# Antibody Fv substitutions against the P fimbrial regulatory protein KS71A

The target was the P fimbrial regulatory protein KS71A from Edwardsiella hoshinae, possibly a single domain of it.

Target sequence: MKKTDSIEIKKAILAYMAAHHTVRTACVAEAMKLTDYQARHHLQQLEIAGKVKRTPLQRGVKTCWQINAVSAVGGKK

The binder was an antibody Fv, with its heavy chain (HC) and light chain (LC) each numbered sequentially.

Starting design: VH: QVQLQQSGAELMKPGASVKISCKATGYTLFKDAIEWVKQRPGHGLEWIGEIIPILGSINYNEKFKGKATFTADTSSNTAYMQLSSLTSEDSAVYYCARFVISGGIEYFYWGQGTSVTVSS VL: DIKMTQSPSSMYASLGERVTITCKASQDISNYLSWFQQKPGKSPKTLIYRASNLADGVPSRFSGSGSGQDYSLTISSLEYEDMGIYYCLQYYDDLSTFGSGTKLEIK

Predicted complex (target, then binder):
Amino acid sequence: MKKTDSIEIKKAILAYMAAHHTVRTACVAEAMKLTDYQARHHLQQLEIAGKVKRTPLQRGVKTCWQINAVSAVGGKK
Amino acid sequence: QVQLQQSGAELMKPGASVKISCKATGYTLFKDAIEWVKQRPGHGLEWIGEIIPILGSINYNEKFKGKATFTADTSSNTAYMQLSSLTSEDSAVYYCARFVISGGIEYFYWGQGTSVTVSS
Amino acid sequence: DIKMTQSPSSMYASLGERVTITCKASQDISNYLSWFQQKPGKSPKTLIYRASNLADGVPSRFSGSGSGQDYSLTISSLEYEDMGIYYCLQYYDDLSTFGSGTKLEIK
């Protein structure tokens, strides 16, 4: 995937999540016209970048995602 | 309308380090890529690298690895480039640019440039 | 790294003349190419993105064309304000590369 396409789809995912608060991977996949695998991949990259976080794991509860209210990139000023 | 404001001219000694700032107003800088570019007097534009906050990535031109370091501060909406171990070859104008990728638009908005002069 | 070969390095042209500047990439860059204009003492200004799309506020006499490895910037009718140095930039992969530039002077 080209970096321009990756930036665009990730911006679209963040906009969707801002409107829907806490979302499941399958909801992101449907909204973005992605497979569940593709949506999880983007969400994991956004998590590594500090833009989203997953809800705490609970037995029998599917993983959900939300925007990370604390977002910093890079080090000190 | 987005404006990028770079820090002022720097007069430096060899071996020192300098940190150039690039601040955006009217837009959150970190939704797109921030590019850094060098231009020595009488030379063309040279891509140093970029920081892409939404991807969590930093890409350096191999020539500038170990020379340039990119950081960003979301709270001040400011990107930074630090140049280390300065030599006369680092004397140049340095530009930051915002690479906007949104809704069929993907092009660069440039800062005004920062002159760095390294006396030797 | 993707090498960009820009030509000519400099040129003279008359007012009203059609001007064409070219960039050749060392591999297919799939139209991920921008053109910039730089006047003396000024920051570069974006003219064209994605090989053929005109940036906001750029006069319609500027156009971009090409595909694969071969790209061109055309000025349909040269005006005095078009003097300056022109650069291409490929942004196909993680490592972007500028062309060496073309100095355009009016005779």

The starting site was the target's lysine-rich N-terminal helix, with Lys2 just ahead of it. HC Glu50 and HC Asp32 formed salt bridges with target Lys3 and Lys11, while hydrophobic and aromatic binder side chains lay against target Lys2, Thr4, Ile7, Glu8, Lys10 and Lys11.

All structures and outcomes here were model predictions, not experimental results. Each mutant was made from, and compared with, the best design so far, called the template.

## Mutant 1: HC E50W

The HC E50W variant was predicted to be a weaker binder than the template. In CDR-H2, HC Glu50 had rested against target Lys3 and paired with its charge. Tryptophan is bulky and neutral, so it could not keep that salt bridge, and the mutant could not be placed reliably on the target. The substitution was dropped.

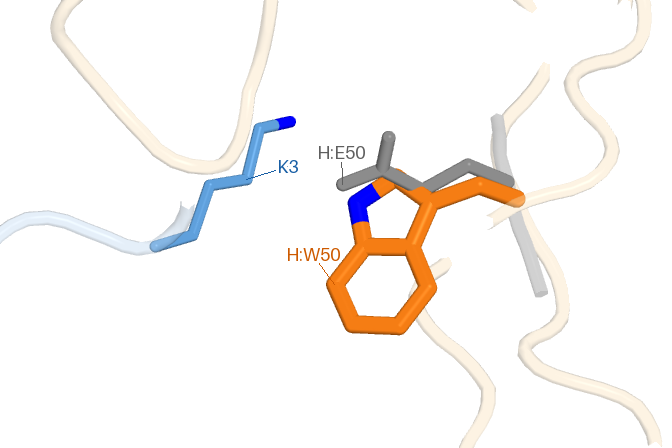
HC E50W near target Lys3, overlaid on the template's pose, with the old side chain gray, the new one orange and the target blue. These views use one predicted model apiece and draw its polar contacts as dashes; some don't hold up in repeat predictions, and the text doesn't count them.

## Mutant 2: HC I51A and HC I101N

When HC I51A and HC I101N were introduced, the modelled binding loosened. HC Ile51 in CDR-H2 had no lasting target contact, whereas HC Ile101 in CDR-H3 had covered target Thr4, Ile7 and Glu8 and made a backbone hydrogen bond to Lys11. No dependable binding mode emerged. A polar amide may have suited that patch poorly, but alanine could also have undermined CDR-H2. Neither was kept.

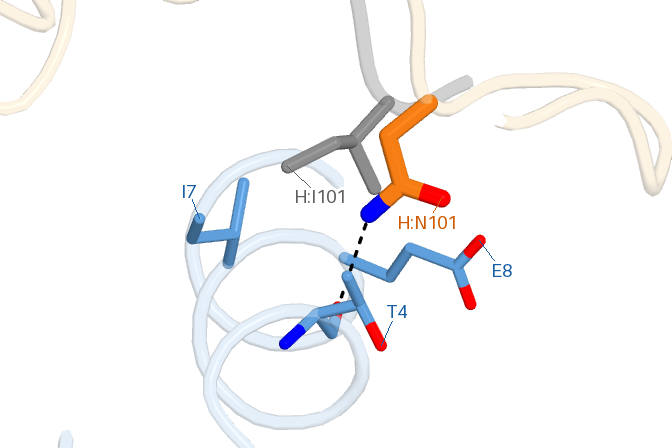
HC I101N with target Thr4, Ile7 and Glu8.

## Mutant 3: HC D32H

The computed outcome of HC D32H was a less stable complex. Histidine, mostly uncharged at neutral pH, replaced the CDR-H1 carboxylate that had paired with target Lys11. The mutant's placement was uncertain, plausibly because that salt bridge had helped anchor it. HC Asp32 stayed.

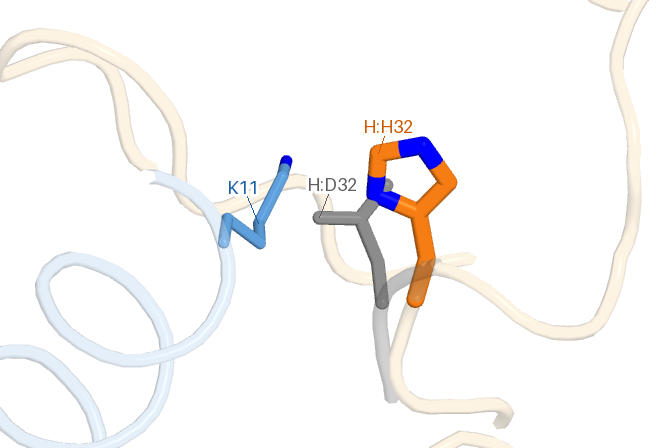
HC D32H beside target Lys11, overlaid on the template's pose.

## Mutant 4: LC Y92R

Predicted affinity following LC Y92R was essentially unchanged. Like the CDR-L3 tyrosine before it, the arginine leaned on target Lys2, though it brought a positive charge close by. HC Ile52 also picked up target Lys3. Lying in a loop, Lys2 may have been mobile enough to soften the repulsion. The template stood.

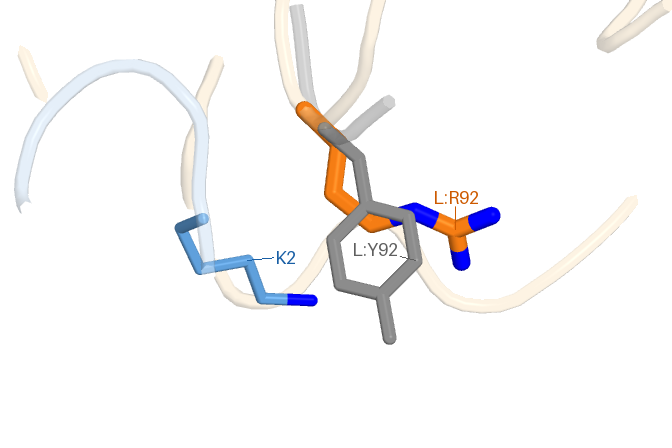
LC Y92R next to target Lys2.

## Mutant 5: HC I101V

The predicted effect of HC I101V was stronger binding. Valine, one carbon smaller, kept the contacts with target Thr4 and Ile7 and the backbone hydrogen bond to Lys11, but gave up Glu8. The binder shifted, bringing HC Lys31 against target Lys11. A compact hydrophobic side chain may have let CDR-H3 seat better on the helix. This mutant became the template.

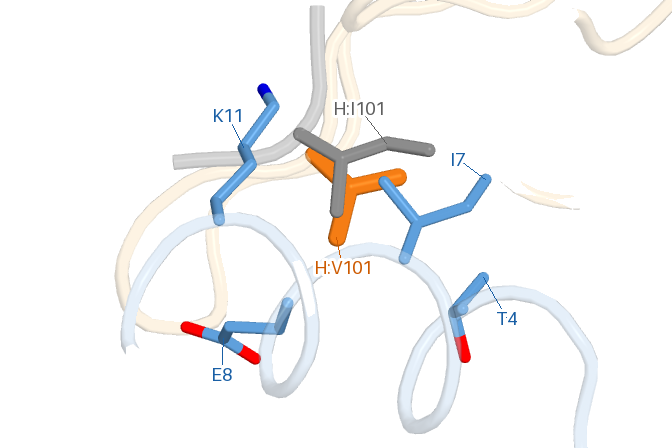
HC I101V with target Thr4, Ile7, Glu8 and Lys11.

## Mutant 6: HC K31M and LC Y91F

The variant carrying HC K31M and LC Y91F was predicted to bind more strongly than the template. In CDR-H1, methionine preserved the contact with target Lys11, removed a like charge and reached target Leu14, a natural partner for a nonpolar chain. In CDR-L3, LC Tyr91 had lain against target Thr4, while phenylalanine only grazed Lys3. LC Asp93 gained a backbone hydrogen bond to target Lys3, and HC Glu106 left target Thr4. Neither substitution could be credited separately, and both were carried forward.

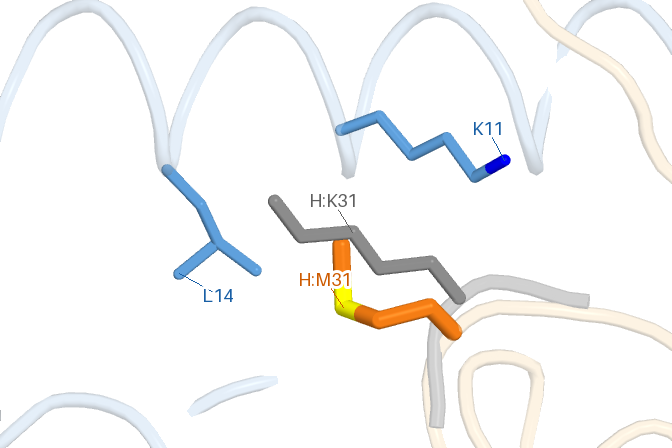
HC K31M with target Lys11 and Leu14.

## Mutant 7: HC I52E and HC I54T

Introducing HC I52E and HC I54T gave far looser predicted binding. Both CDR-H2 isoleucines had contacted target Ile7, and HC Ile54 also lay along Lys10 and Lys11. The mutant had no well-defined position on the target. Together, a charged and a smaller polar side chain probably spoiled the hydrophobic cover over Ile7. Both were discarded.

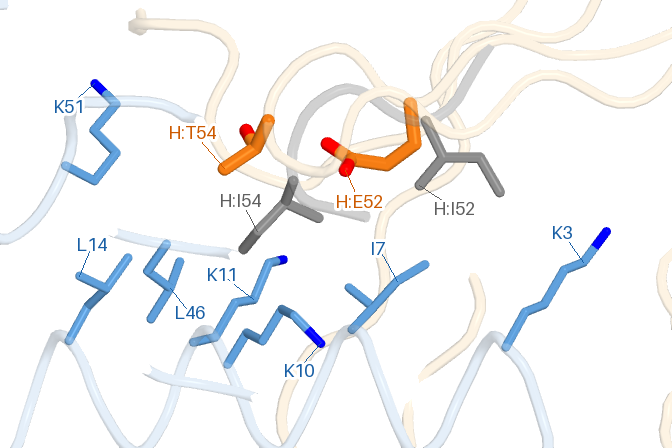
HC I52E and HC I54T overlaid on the template's pose, with target Lys3, Ile7, Lys10, Lys11, Leu14, Leu46 and Lys51.

## Mutant 8: HC I58V

HC I58V left the modelled complex about as stable as before. Neither isoleucine nor valine at this CDR-H2 position made a persistent target contact, so the conservative trim presumably had little to act on. It was not adopted.

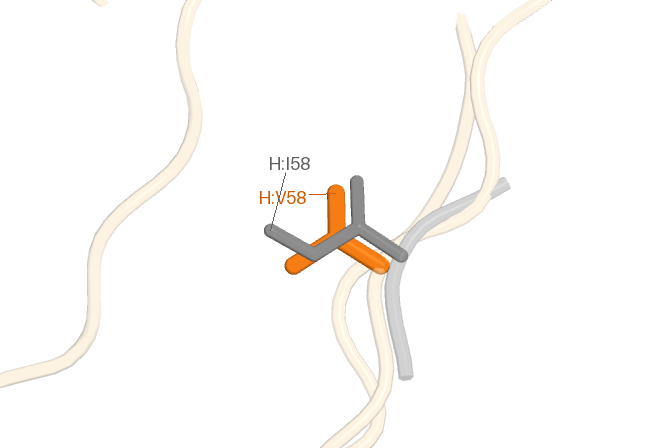
HC I58V, with no target residue near enough to be drawn.

## Mutant 9: HC S102N

After HC S102N, computed affinity turned out much the same. Serine and asparagine at this CDR-H3 position both just brushed target Glu8 and Lys11. One neutral polar group apparently served as well as the other, and serine remained.

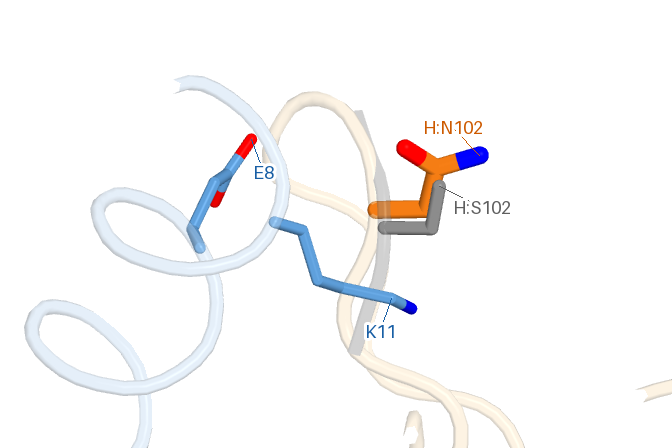
HC S102N near target Glu8 and Lys11.

## Mutant 10: HC S102R

The expected effect of HC S102R was much weaker binding. Where serine had made only glancing contact, arginine put a positive charge near target Lys11. HC Phe30 came away from target Leu46 and Ala49, and LC Asp93 lost its hydrogen bond to target Lys3, although HC Glu106 and LC Phe91 now met target Thr4. Since asparagine had been tolerated, charge repulsion or arginine's length was the probable cause. It was rejected.

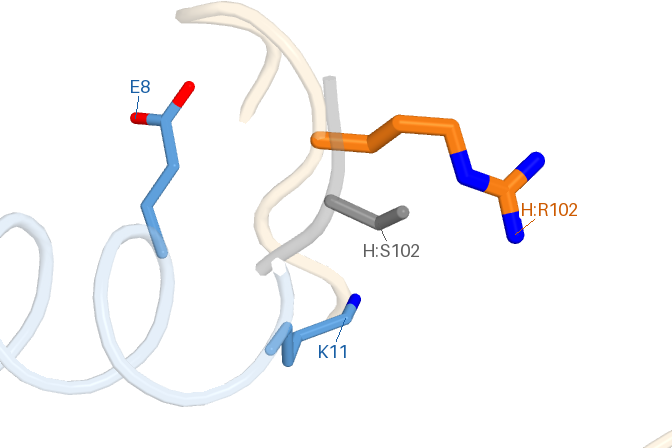
HC S102R near target Glu8 and Lys11.

## Mutant 11: HC I54G and LC F91E

The variant with HC I54G and LC F91E was predicted to be a far weaker binder. Glycine removed the side chain spanning target Ile7, Lys10 and Lys11, while glutamate replaced a ring that had only skimmed target Lys3. No trustworthy arrangement was found. Lost packing could explain this, but so could an acid at LC position 91, where the light chain often meets the heavy chain. Neither went forward.

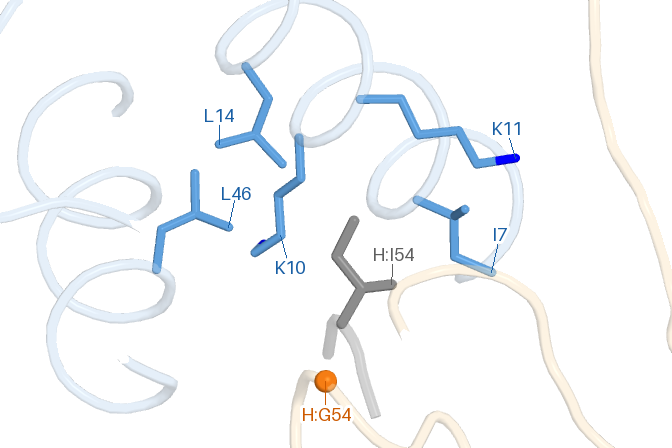
HC I54G overlaid on the template's pose, with target Ile7, Lys10, Lys11, Leu14 and Leu46.

## Mutant 12: HC V100D and LC S96D

With HC V100D and LC S96D introduced, predicted binding held steady. Both turned marginal contacts into salt bridges, HC Asp100 in CDR-H3 with target Lys11 and LC Asp96 in CDR-L3 with target Lys3. HC Ser102 gained a hydrogen bond to target Lys11, while HC Phe30 lost target Leu46. These lysines already had acidic partners, so further ones may only have repaid the cost of shedding water. The template was retained.

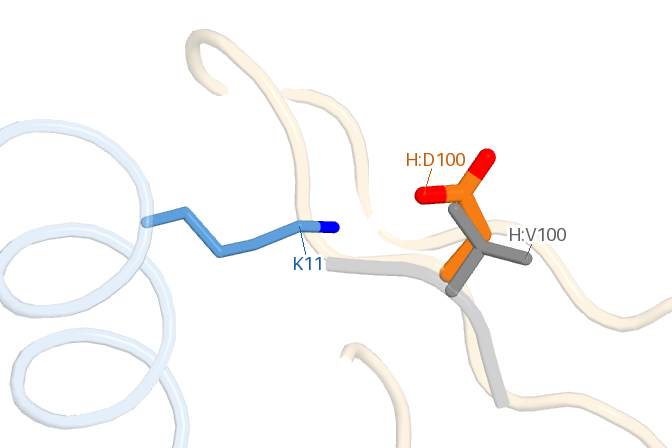
HC V100D beside target Lys11.

## Mutant 13: HC V101T

In the model, HC V101T greatly destabilized the complex. In this template, valine had contacted target Thr4, Ile7 and Glu8, with a backbone hydrogen bond to Lys11. Threonine kept Thr4 and hydrogen-bonded to Glu8, but lost Ile7 and the Lys11 bond.

The binder moved, and HC Phe30 lost target Leu46, Ala49 and Lys51. In exchange, HC Met31 and HC Pro53 made backbone hydrogen bonds to target Lys11 and Lys51, respectively, and HC Leu55 met target Lys11. Threonine closely matches valine in shape, so polarity was the likely problem. Valine stayed.

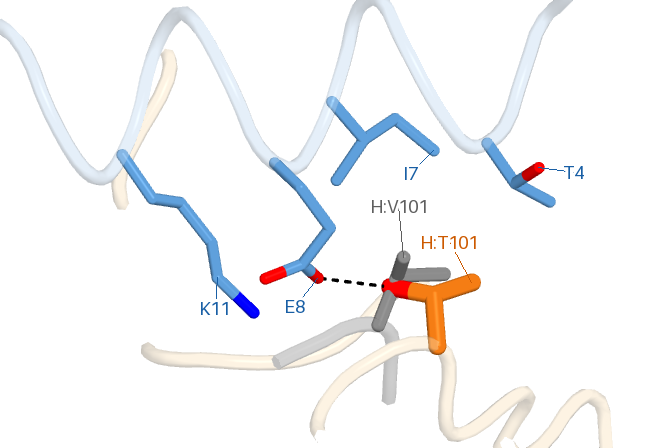
HC V101T with target Thr4, Ile7, Glu8 and Lys11.

## Mutant 14: HC T28D

Predicted affinity following HC T28D was higher. The CDR-H1 threonine had only fleeting contact with target Lys51 and Lys77, whereas aspartate formed a salt bridge with Lys51. Pairing a further lysine, in a loop beyond the main helix, plausibly added a new anchor. This mutant became the template.

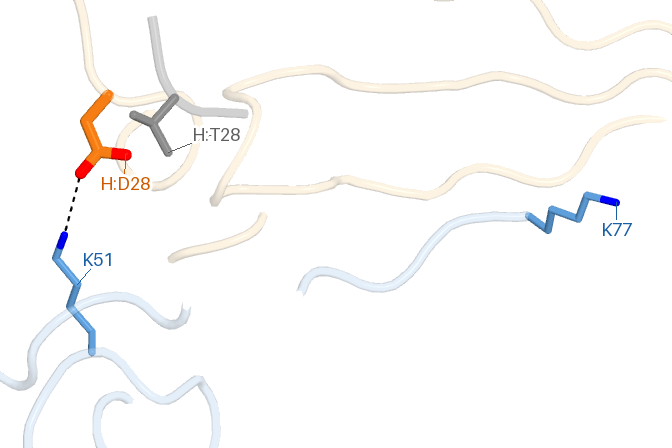
HC T28D with target Lys51 and Lys77.

## Mutant 15: LC D94E

LC D94E was expected to make binding neither stronger nor weaker. Both acids at this CDR-L3 position made only slight contact with target Lys3, and the extra methylene produced no salt bridge. Aspartate was kept.

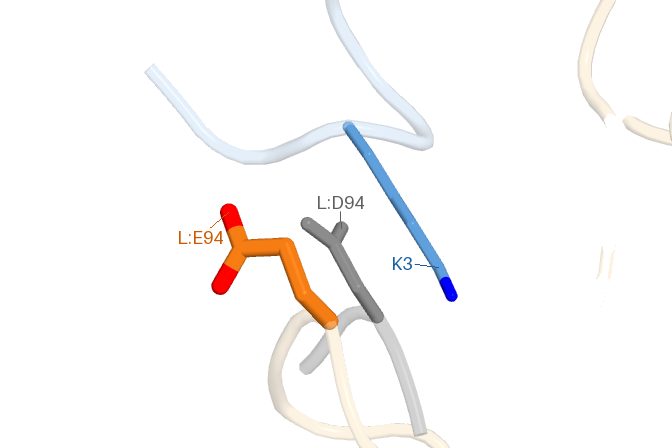
LC D94E near target Lys3.

## The final design

The best design was mutant 14, which combined HC T28D, HC K31M, HC I101V and LC Y91F. It was predicted to bind far better than the starting design, with a confidently modelled interface.

Final design: VH: QVQLQQSGAELMKPGASVKISCKATGYDLFMDAIEWVKQRPGHGLEWIGEIIPILGSINYNEKFKGKATFTADTSSNTAYMQLSSLTSEDSAVYYCARFVVSGGIEYFYWGQGTSVTVSS VL: DIKMTQSPSSMYASLGERVTITCKASQDISNYLSWFQQKPGKSPKTLIYRASNLADGVPSRFSGSGSGQDYSLTISSLEYEDMGIYYCLQFYDDLSTFGSGTKLEIK

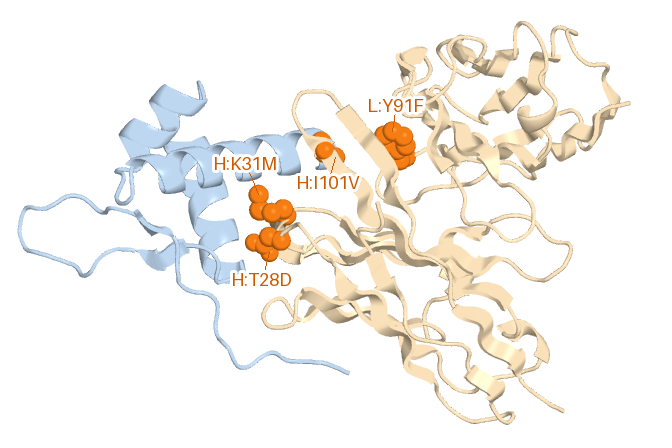
The final complex, with the target pale blue, the binder pale orange and the side chains that differ from the start as orange spheres.

## What the predictions favored

The predictions favored a hydrophobic core around target Thr4 and Ile7, formed by HC Ile52, Ile54, Leu55, Phe99 and Val101. HC position 101 did best with a small, branched, nonpolar side chain, and the nearby backbone of HC Gly103 and Gly104 hydrogen-bonded to target Glu8. Nonpolar CDR-H1 residues extended the surface, HC Met31 toward target Leu14 and HC Phe30 over target Leu46, Ala49 and Lys51. LC Tyr92 met target Lys2, where arginine was also tolerated.

Around this core, the predictions favored acids facing the lysines: HC Glu50 for target Lys3, HC Asp32 for target Lys11 and HC Asp28 for target Lys51. Adding further acids at the already paired lysines brought no predicted gain. The changes to avoid were removing the HC Glu50 or Asp32 carboxylate, placing arginine beside target Lys11, and making the side chains over target Ile7 polar.